Cmr5, from Treponema, is a small protein associated with type III-B CRISPR systems. The site considered here poses a problem of mixed chemistry. Its mostly helical surface sets phenylalanine, methionine and alanine beside polar side chains, lysines and an exposed stretch of backbone. A binder has to cover the greasy parts without stranding polar groups away from water. All structures and binding effects described here were computed, and none were measured.

Target sequence: MAIQTKQQKRAEFALKSLDKYKDSGVPSTYATFIVGMPNMILSNGLGQSLAFLKAKSSKKEREFVFGILKSYLQKEFSSSFANVKDDFDFLSRINSISQSEYIKMQEEVLRMLEWLKRYARAFEGAKDSEQ

Starting minibinder, 73 residues: DEALELSEEVILQRFAQFLRFAERNADLFDGDGEDDISDFLKTLIQMAKAAGLSSEVYREFMRMIREFLRAHQ

Folding the sequences together gives this model.
């Protein structure tokens, strides 16, 4: 592959993020949670949403989504997260960046989430009540 | 980098927005745990520690946390 568009890169990341569910299907609770994430970020802000996910990471779907968003931001904005020590350092850096960089991060996350929503619904497992 | 341009006062204002988020979205903290708001505040405290704020700004941040707790007992 010589060159990918930005959308191709977003879609590829989103699809790979669901790879652990390729055989079992994405749990319905995870898919529902993922679908709601863009509105949470738009209404409340990227930093607040990420801190909420971290604080509630004892819940599986919140931990899963936090990990996806963290990995994506660290990949796409690697200079902003050089030598990050832990998740609290990661969160504090987002709280400390310029407004212009914050807007870029938020927009990029929202664009990737549109792909993640589509794939989560498309690969949603049968309604087997495991939990 | 652009991150170095942000003042401690703006960082403190951003923490205030996190507390407003918690107020506006109290129902999102309604889960299986009785300490859902407490977990969020602990996360904010850990973020503030990681930020390396000056002693004065950290004291003001902690004052904001304590006032929030008083108002939402």
């Amino acid at each position: 592959m010589a060159i990918q568009t930005k959308q191709q890169k977003r879609a590829e990341f989103a699809l790979k993020s669901l790879d652990k569910y390729k055989d079992s299907g994405v749990p319905s609770t995870y898919a529902t949670f993922i679908v709601g994430m863009p509105n949470m970020i738009l209404s409340n802000g990227l930093g607040q949403s990420l801190a909420f996910l971290k604080a509630k990471s004892s819940k599986k779907e919140r931990e899963f989504v936090f990990g996806i968003l963290k990995s994506y931001l660290q990949k796409e904005f690697s200079s902003s997260f050089a030598n990050v020590k832990d998740d609290f350092d990661f969160l504090s850096r987002i709280n400390s960046i310029s407004q212009s960089e914050y807007i870029k991060m938020q927009e990029e996350v929202l664009r990737m989430l549109e792909w993640l929503k589509r794939y989560a619904r498309a690969f949603e497992g049968a309604k087997d009540s495991e939990q | 980098d652009e991150a170095l341009e942000l003042s401690e006062e703006v960082i403190l204002q951003r923490f205030a927005q996190f507390l407003r988020f918690a107020e506006r979205n109290a129902d999102l903290f309604d889960g299986d745990g009785e300490d859902d708001i407490s977990d969020f505040l602990k996360t904010l405290i850990q973020m503030a520690k990681a930020a390396g704020l000056s002693s004065e700004v950290y004291r003001e941040f902690m004052r904001m946390i304590r006032e929030f707790l008083r108002a939402h007992q």

Every change below was made in the binder, on the best design so far, and judged against that design.

## Trial 1

The changes were p.Glu2Ala + p.Arg14Asn + p.Gly31Asp. Arg14, in the binder's first helix, hydrogen-bonded to the target's Gln99 and to the backbone of Asn95 and Ile97, while Glu2 and the loop residue Gly31 had no lasting contacts. The set left an about equally good binder in the prediction and was not kept.

Asn14 retained only the backbone bond to target Asn95, and Ala2 and Asp31 made no steady contact. Elsewhere, binder Asp32 gained a salt bridge to target Lys56, which may have helped offset the loss.

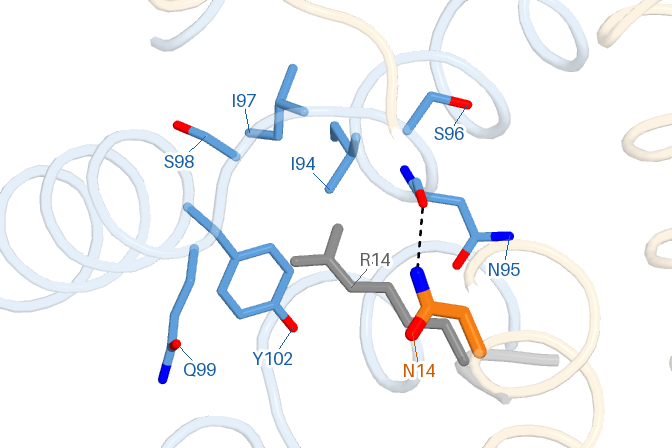
Close-up of p.Arg14Asn near target Asn95, Ile97 and Gln99, with the old side chain gray, the new one orange and target residues blue. Here and below, any dashes link polar atoms that lie close in one sampled model; the discussion ignores those that don't recur across predictions.

## Trial 2

In p.Arg14Met + p.Ala50Arg, the same arginine was replaced along with Ala50, which rested against target Asp89 from the third helix. On this prediction, the pair would make binding much weaker, and it was dropped.

No reliable complex emerged. Methionine cannot reproduce arginine's hydrogen bonds, and an arginine at 50 may have been too bulky despite the attractive charge nearby.

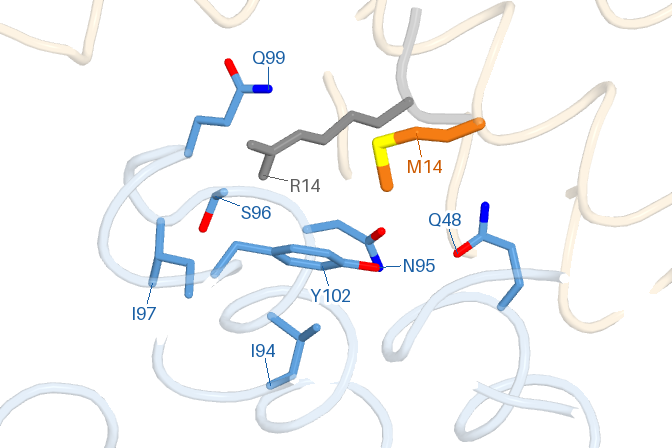
Close-up of p.Arg14Met with target Asn95, Ile97 and Gln99.

## Trial 3

Next came p.Phe15Asn + p.Leu28Phe + p.Asp32Asn + p.Ala50Thr. Phe15 grazed target Asn95, Leu28 in the second helix lay on target Phe52, Asp32 had no steady partner, and Ala50 met target Asp89. Next to the best design so far, this variant was predicted to bind far worse and was discarded.

Its position on the target was uncertain. Since Phe15 hardly reached the target, it may have been supporting the binder's own fold, but the four changes could not be separated.

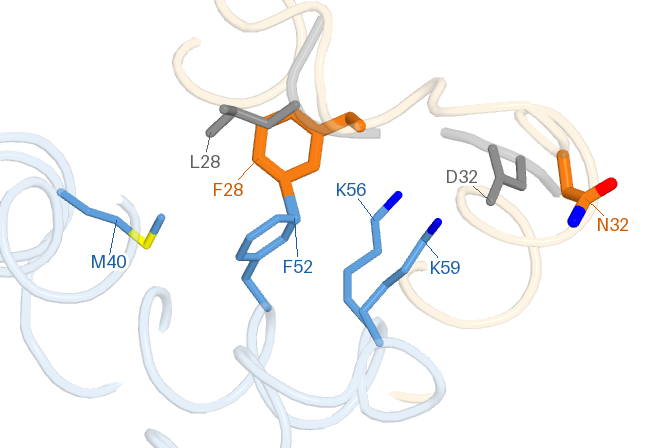
Close-up of p.Leu28Phe and p.Asp32Asn with target Met40, Phe52, Lys56 and Lys59.

## Trial 4

This trial combined p.Phe15Gln + p.Asn25Tyr + p.Asp36Tyr. Besides Phe15, it replaced the loop residue Asn25, hydrogen-bonded to target Asn44, and Asp36, salt-bridged to target Lys56. The changes left the modelled hold on the target far looser and were not kept.

There was no dependable structure to inspect. Tyrosine lacks the charge that paired with the lysine, and two large rings may have fitted poorly where short polar side chains had sat.

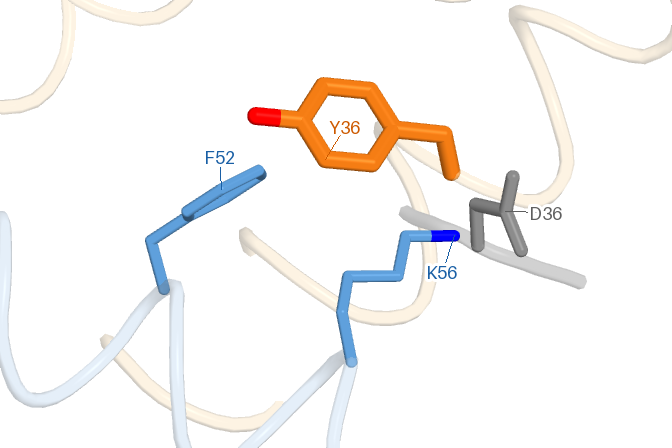
Close-up of p.Asp36Tyr with target Phe52 and Lys56.

## Trial 5

Three phenylalanines were replaced in p.Phe21Tyr + p.Phe29Thr + p.Phe40Glu. All had touched target Phe52, with Phe21 also covering the target's Met40, Asn44 and Gln48, and Phe40 its Ala51 and Ala55. Predicted engagement of the target waned sharply, and the variant was set aside.

No convincing binding mode remained. The likely reason was damage to the hydrophobic cluster around target Phe52. Burying a glutamate is usually especially costly, though that change was not tested alone.

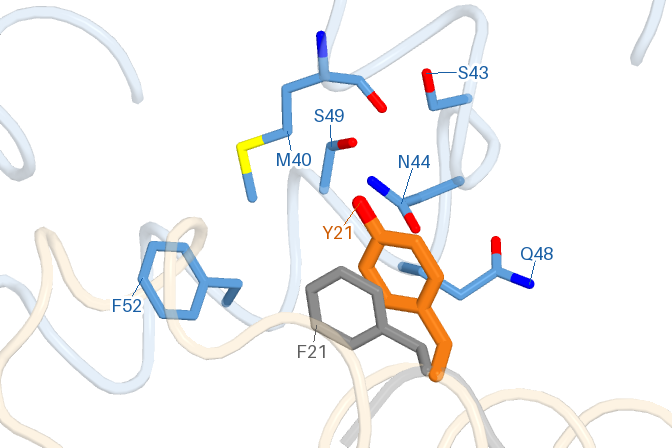
Close-up of p.Phe21Tyr with target Met40, Asn44, Gln48 and Phe52, the variant laid onto the earlier design's pose.

## Trial 6

The set was p.Arg14Val + p.Gln17Arg + p.Ala51Arg. Arg14 had its hydrogen bonds around target Asn95, while binder Gln17 and Ala51 only brushed target Gln48 and Ser92, respectively. These changes left a far weaker binder by prediction and were rejected.

The binder could not be placed with confidence. Valine offers no side-chain hydrogen bond and favors helices less than arginine, and the new arginines could have crowded the interface's edges.

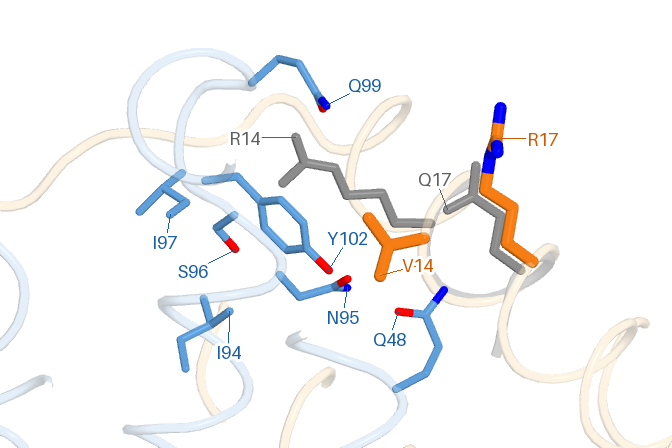
Close-up of p.Arg14Val and p.Gln17Arg with target Gln48, Asn95 and Ile97, the variant laid onto the earlier design's pose.

## Trial 7

In p.Ile11Glu + p.Arg14Phe, Arg14 changed together with Ile11, which sat one turn away against target Ser96. On this prediction, the pair would weaken binding greatly, so it went no further.

The model gave no trustworthy arrangement. Plausibly the chemistry was mismatched twice, with a charge replacing a packing residue and a nonpolar ring facing backbone groups that need partners.

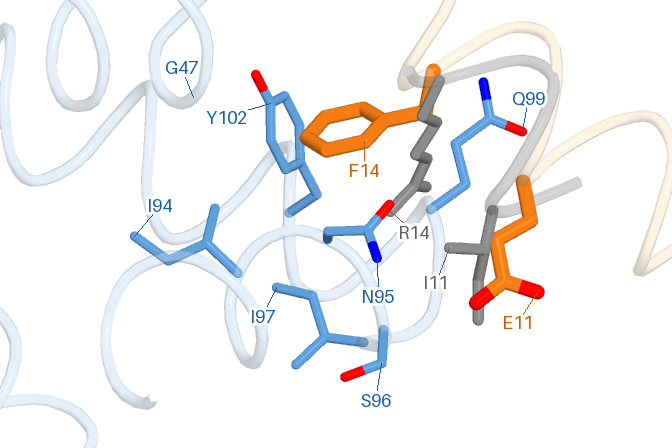
Close-up of p.Arg14Phe and p.Ile11Glu with target Asn95, Ser96 and Ile97.

## Trial 8

The pair p.Asp39Ile + p.Thr43Asn altered the third helix, where Asp39 skimmed target Ala55 and Thr43 leaned on target Phe88. Compared with the best design so far, the variant was predicted to bind much worse and was dropped.

No clear docked structure resulted. Asparagine may have been too polar beside the aromatic ring, or isoleucine too bulky opposite the alanine.

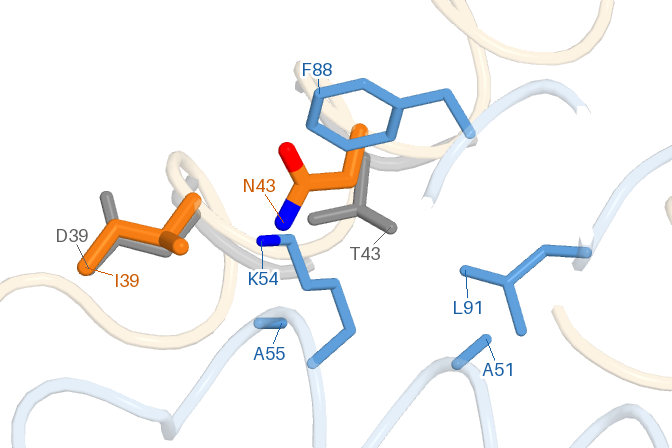
Close-up of p.Thr43Asn and p.Asp39Ile with target Lys54, Ala55 and Phe88, the variant laid onto the earlier design's pose.

## Trial 9

The pair p.Asp39Ala + p.Thr43Val revisited the same positions, opposite target Ala55 and Phe88. It left the predicted hold tighter, and this variant became the best design so far.

Val43 packed against the target's Ala51, Lys54 and Ala55 as well as Phe88, while Ala39 touched Ala55 only lightly. Valine has threonine's shape with a methyl in place of the hydroxyl, which probably suited this nonpolar patch and fitted the contrast with asparagine. Alanine may also have helped by stabilizing the helix.

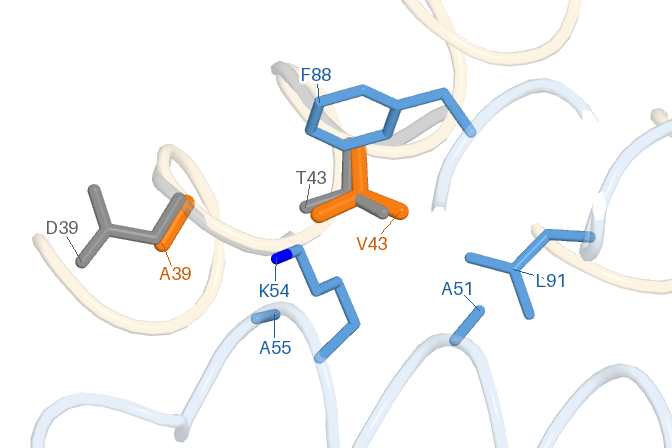
Close-up of p.Thr43Val and p.Asp39Ala with target Ala51, Lys54, Ala55 and Phe88.

## Trial 10

The changes were p.Arg14Asn + p.Asp30Glu. Arg14 now bonded to the backbone of target Asn95 and Ile97, and Asp30 had no regular contact. Computed engagement persisted essentially unchanged, and neither change was carried forward.

Asn14 again bonded to the backbone of target Asn95, and Glu30 found no partner. A short polar side chain apparently could stand in for arginine.

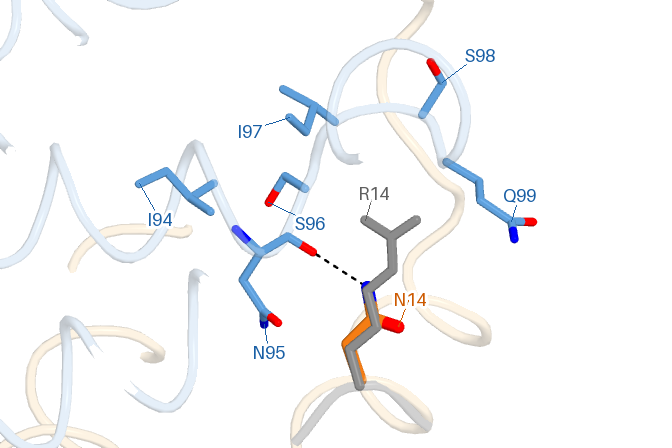
Close-up of p.Arg14Asn with target Asn95, Ser96 and Ile97.

## Trial 11

In p.Arg14Met + p.Phe18Gly, Arg14 and its backbone bonds went along with Phe18, which covered the target's Gly47, Gln48, Ala51 and Asn95. The pair left a much weaker predicted binder and was discarded.

No well-defined complex was found. Glycine probably left a cavity and loosened the first helix, on top of the hydrogen bonds lost at 14.

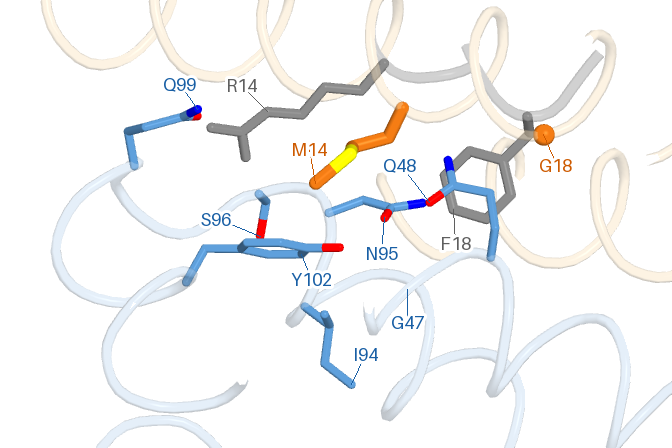
Close-up of p.Arg14Met and p.Phe18Gly with target Gly47, Gln48 and Asn95.

## Trial 12

Next was p.Arg14Leu + p.Gln46Met, replacing the backbone-binding arginine and a glutamine that lay against target Phe88. On this prediction, binding would be far weaker, and the pair was not kept.

The placement was again unreliable. Methionine is usually comfortable beside an aromatic ring, so suspicion fell more on leucine, another nonpolar residue at 14.

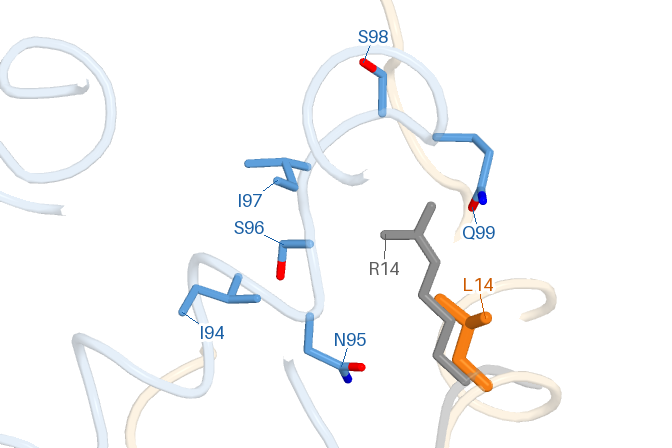
Close-up of p.Arg14Leu with target Asn95, Ile97 and Gln99, the variant laid onto the earlier design's pose.

## Trial 13

The set p.Arg14Met + p.Leu28Tyr + p.Asp36Arg + p.Gln46Asn replaced residues that touched target Asn95, Phe52, Lys56 and Phe88, respectively. Next to the best design so far, it was expected to bind far worse and was rejected.

The binder was modelled in a different position, with Met14 against target Arg118 and Tyr119 and Arg36 salt-bridged to target Asp23. Tyr28 made only glancing contacts and Asn46 no steady ones. At the original site, Arg36 would have faced target Lys56, and that repulsion may have contributed to the move.

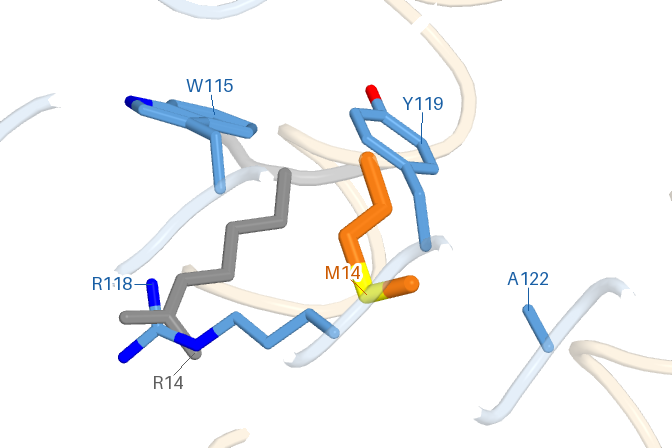
Close-up of p.Arg14Met with target Trp115, Arg118 and Tyr119, the old binder laid onto the new pose.

## Trial 14

This trial made p.Val10Tyr + p.Phe18Leu + p.Gln46Arg. Val10 had no steady contact, Phe18 spanned the target's Gly47, Gln48, Ala51 and Asn95, and Gln46 met target Phe88. The changes tightened the modelled hold, giving a new best design so far.

Tyr10 hydrogen-bonded to the backbone of target Ile97, Leu18 packed only on target Gln48, and Arg46 stayed on target Phe88. Binder Leu28 additionally reached target Met40, while Asp36 lost its packing against target Lys56. Tyrosine's reach and arginine's affinity for aromatic rings could both have contributed to the predicted gain. Leucine, unlike glycine, preserved some bulk at 18.

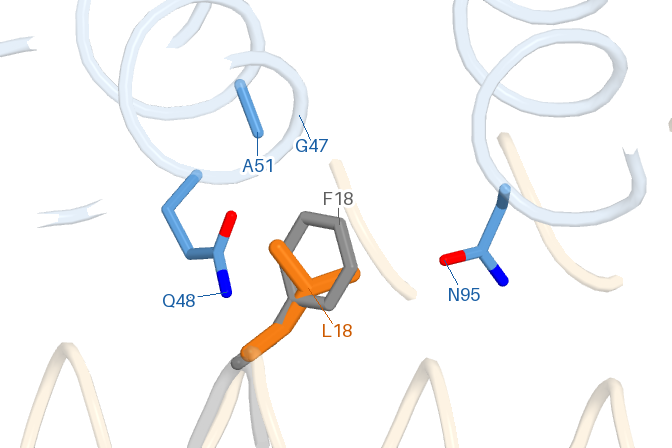
Close-up of p.Phe18Leu with target Gly47, Gln48, Ala51 and Asn95.

## Trial 15

The pair p.Gln13Gly + p.Lys42Glu changed two helical positions without lasting target contacts. Predicted engagement stayed about the same, and the pair was not adopted.

Neither new residue engaged the target, which probably explained why even a charge reversal mattered so little.

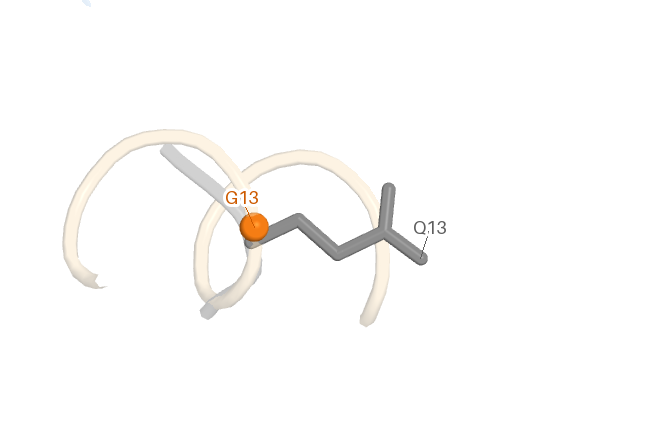
Close-up of p.Gln13Gly, with no target residue near enough to be drawn.

## Trial 16

The changes were p.Glu9Arg + p.Arg14Asn + p.Arg24Asp + p.Gly31Glu. Only Arg14 had steady contacts, by now bonding to the backbone of target Ile94 and Ile97 and packing on target Asn95 and Tyr102. The set left a stronger binder in the prediction and was kept.

Asn14 bonded to the backbone of target Asn95, Glu31 formed a salt bridge with target Lys56, and binder Asp36 regained its packing on that lysine. Arg9 and Asp24 made no steady contact. Because variants with Asn14 had twice come out level, the new bridge was a plausible source of the gain, although it was not isolated. Glutamate's extra length may have allowed what Asp31 had not achieved.

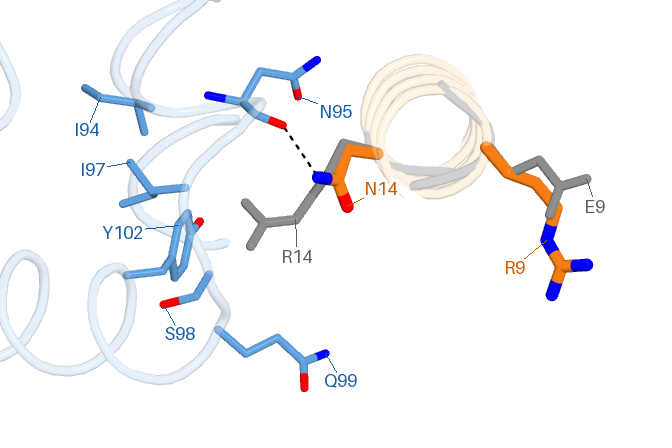
Close-up of p.Arg14Asn and p.Glu9Arg with target Ile94, Asn95, Ile97 and Tyr102.

## The resulting design

The best design overall carried the changes from trials 9, 14 and 16. It was predicted to bind far better than the starting design, with a confidently modelled interface.

Final sequence: DEALELSERYILQNFAQLLRFAEDNADLFDEDGEDDISAFLKVLIRMAKAAGLSSEVYREFMRMIREFLRAHQ

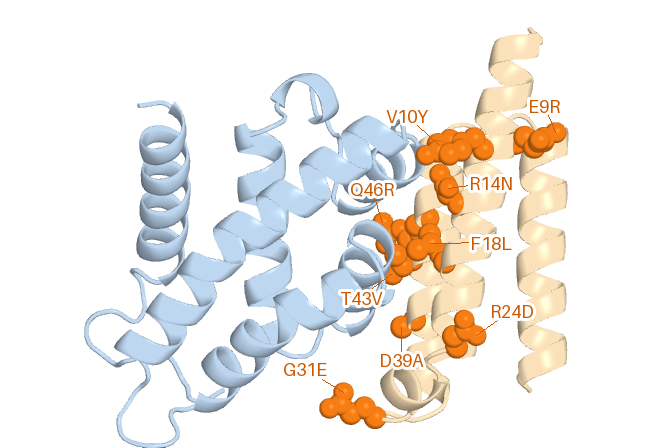
The whole final complex, with the target pale blue, the binder pale orange and side chains that differ from the start as orange spheres.

## What this target wants

The predictions favored a hydrophobic center, with binder Phe21, Leu28, Phe29 and Phe40 around target Phe52. Beside it, they favored a compact nonpolar Val43 between target Ala55 and Phe88, a small Ala39, and Met47 against target Leu91 and Ser92. Binder Ile11, Leu18, Arg46 and Ala50 extended the packing.

Around that center, they favored matched polar groups: binder Tyr10 and Asn14 or Arg14 toward the target backbone around Asn95 and Ile97, Asn25 toward target Asn44, and acidic residues at 31 and 36 toward target Lys56.

The choices to avoid were nonpolar residues at binder position 14, polar replacements in the phenylalanine cluster or at 15, glycine at 18, larger residues at 50, loss of the negative charge at 36, and Ile39 paired with Asn43. Each was tested alongside other changes, so these warnings remain inferences. The pattern at 14 recurred most often: every variant with a nonpolar residue there was predicted to bind far worse.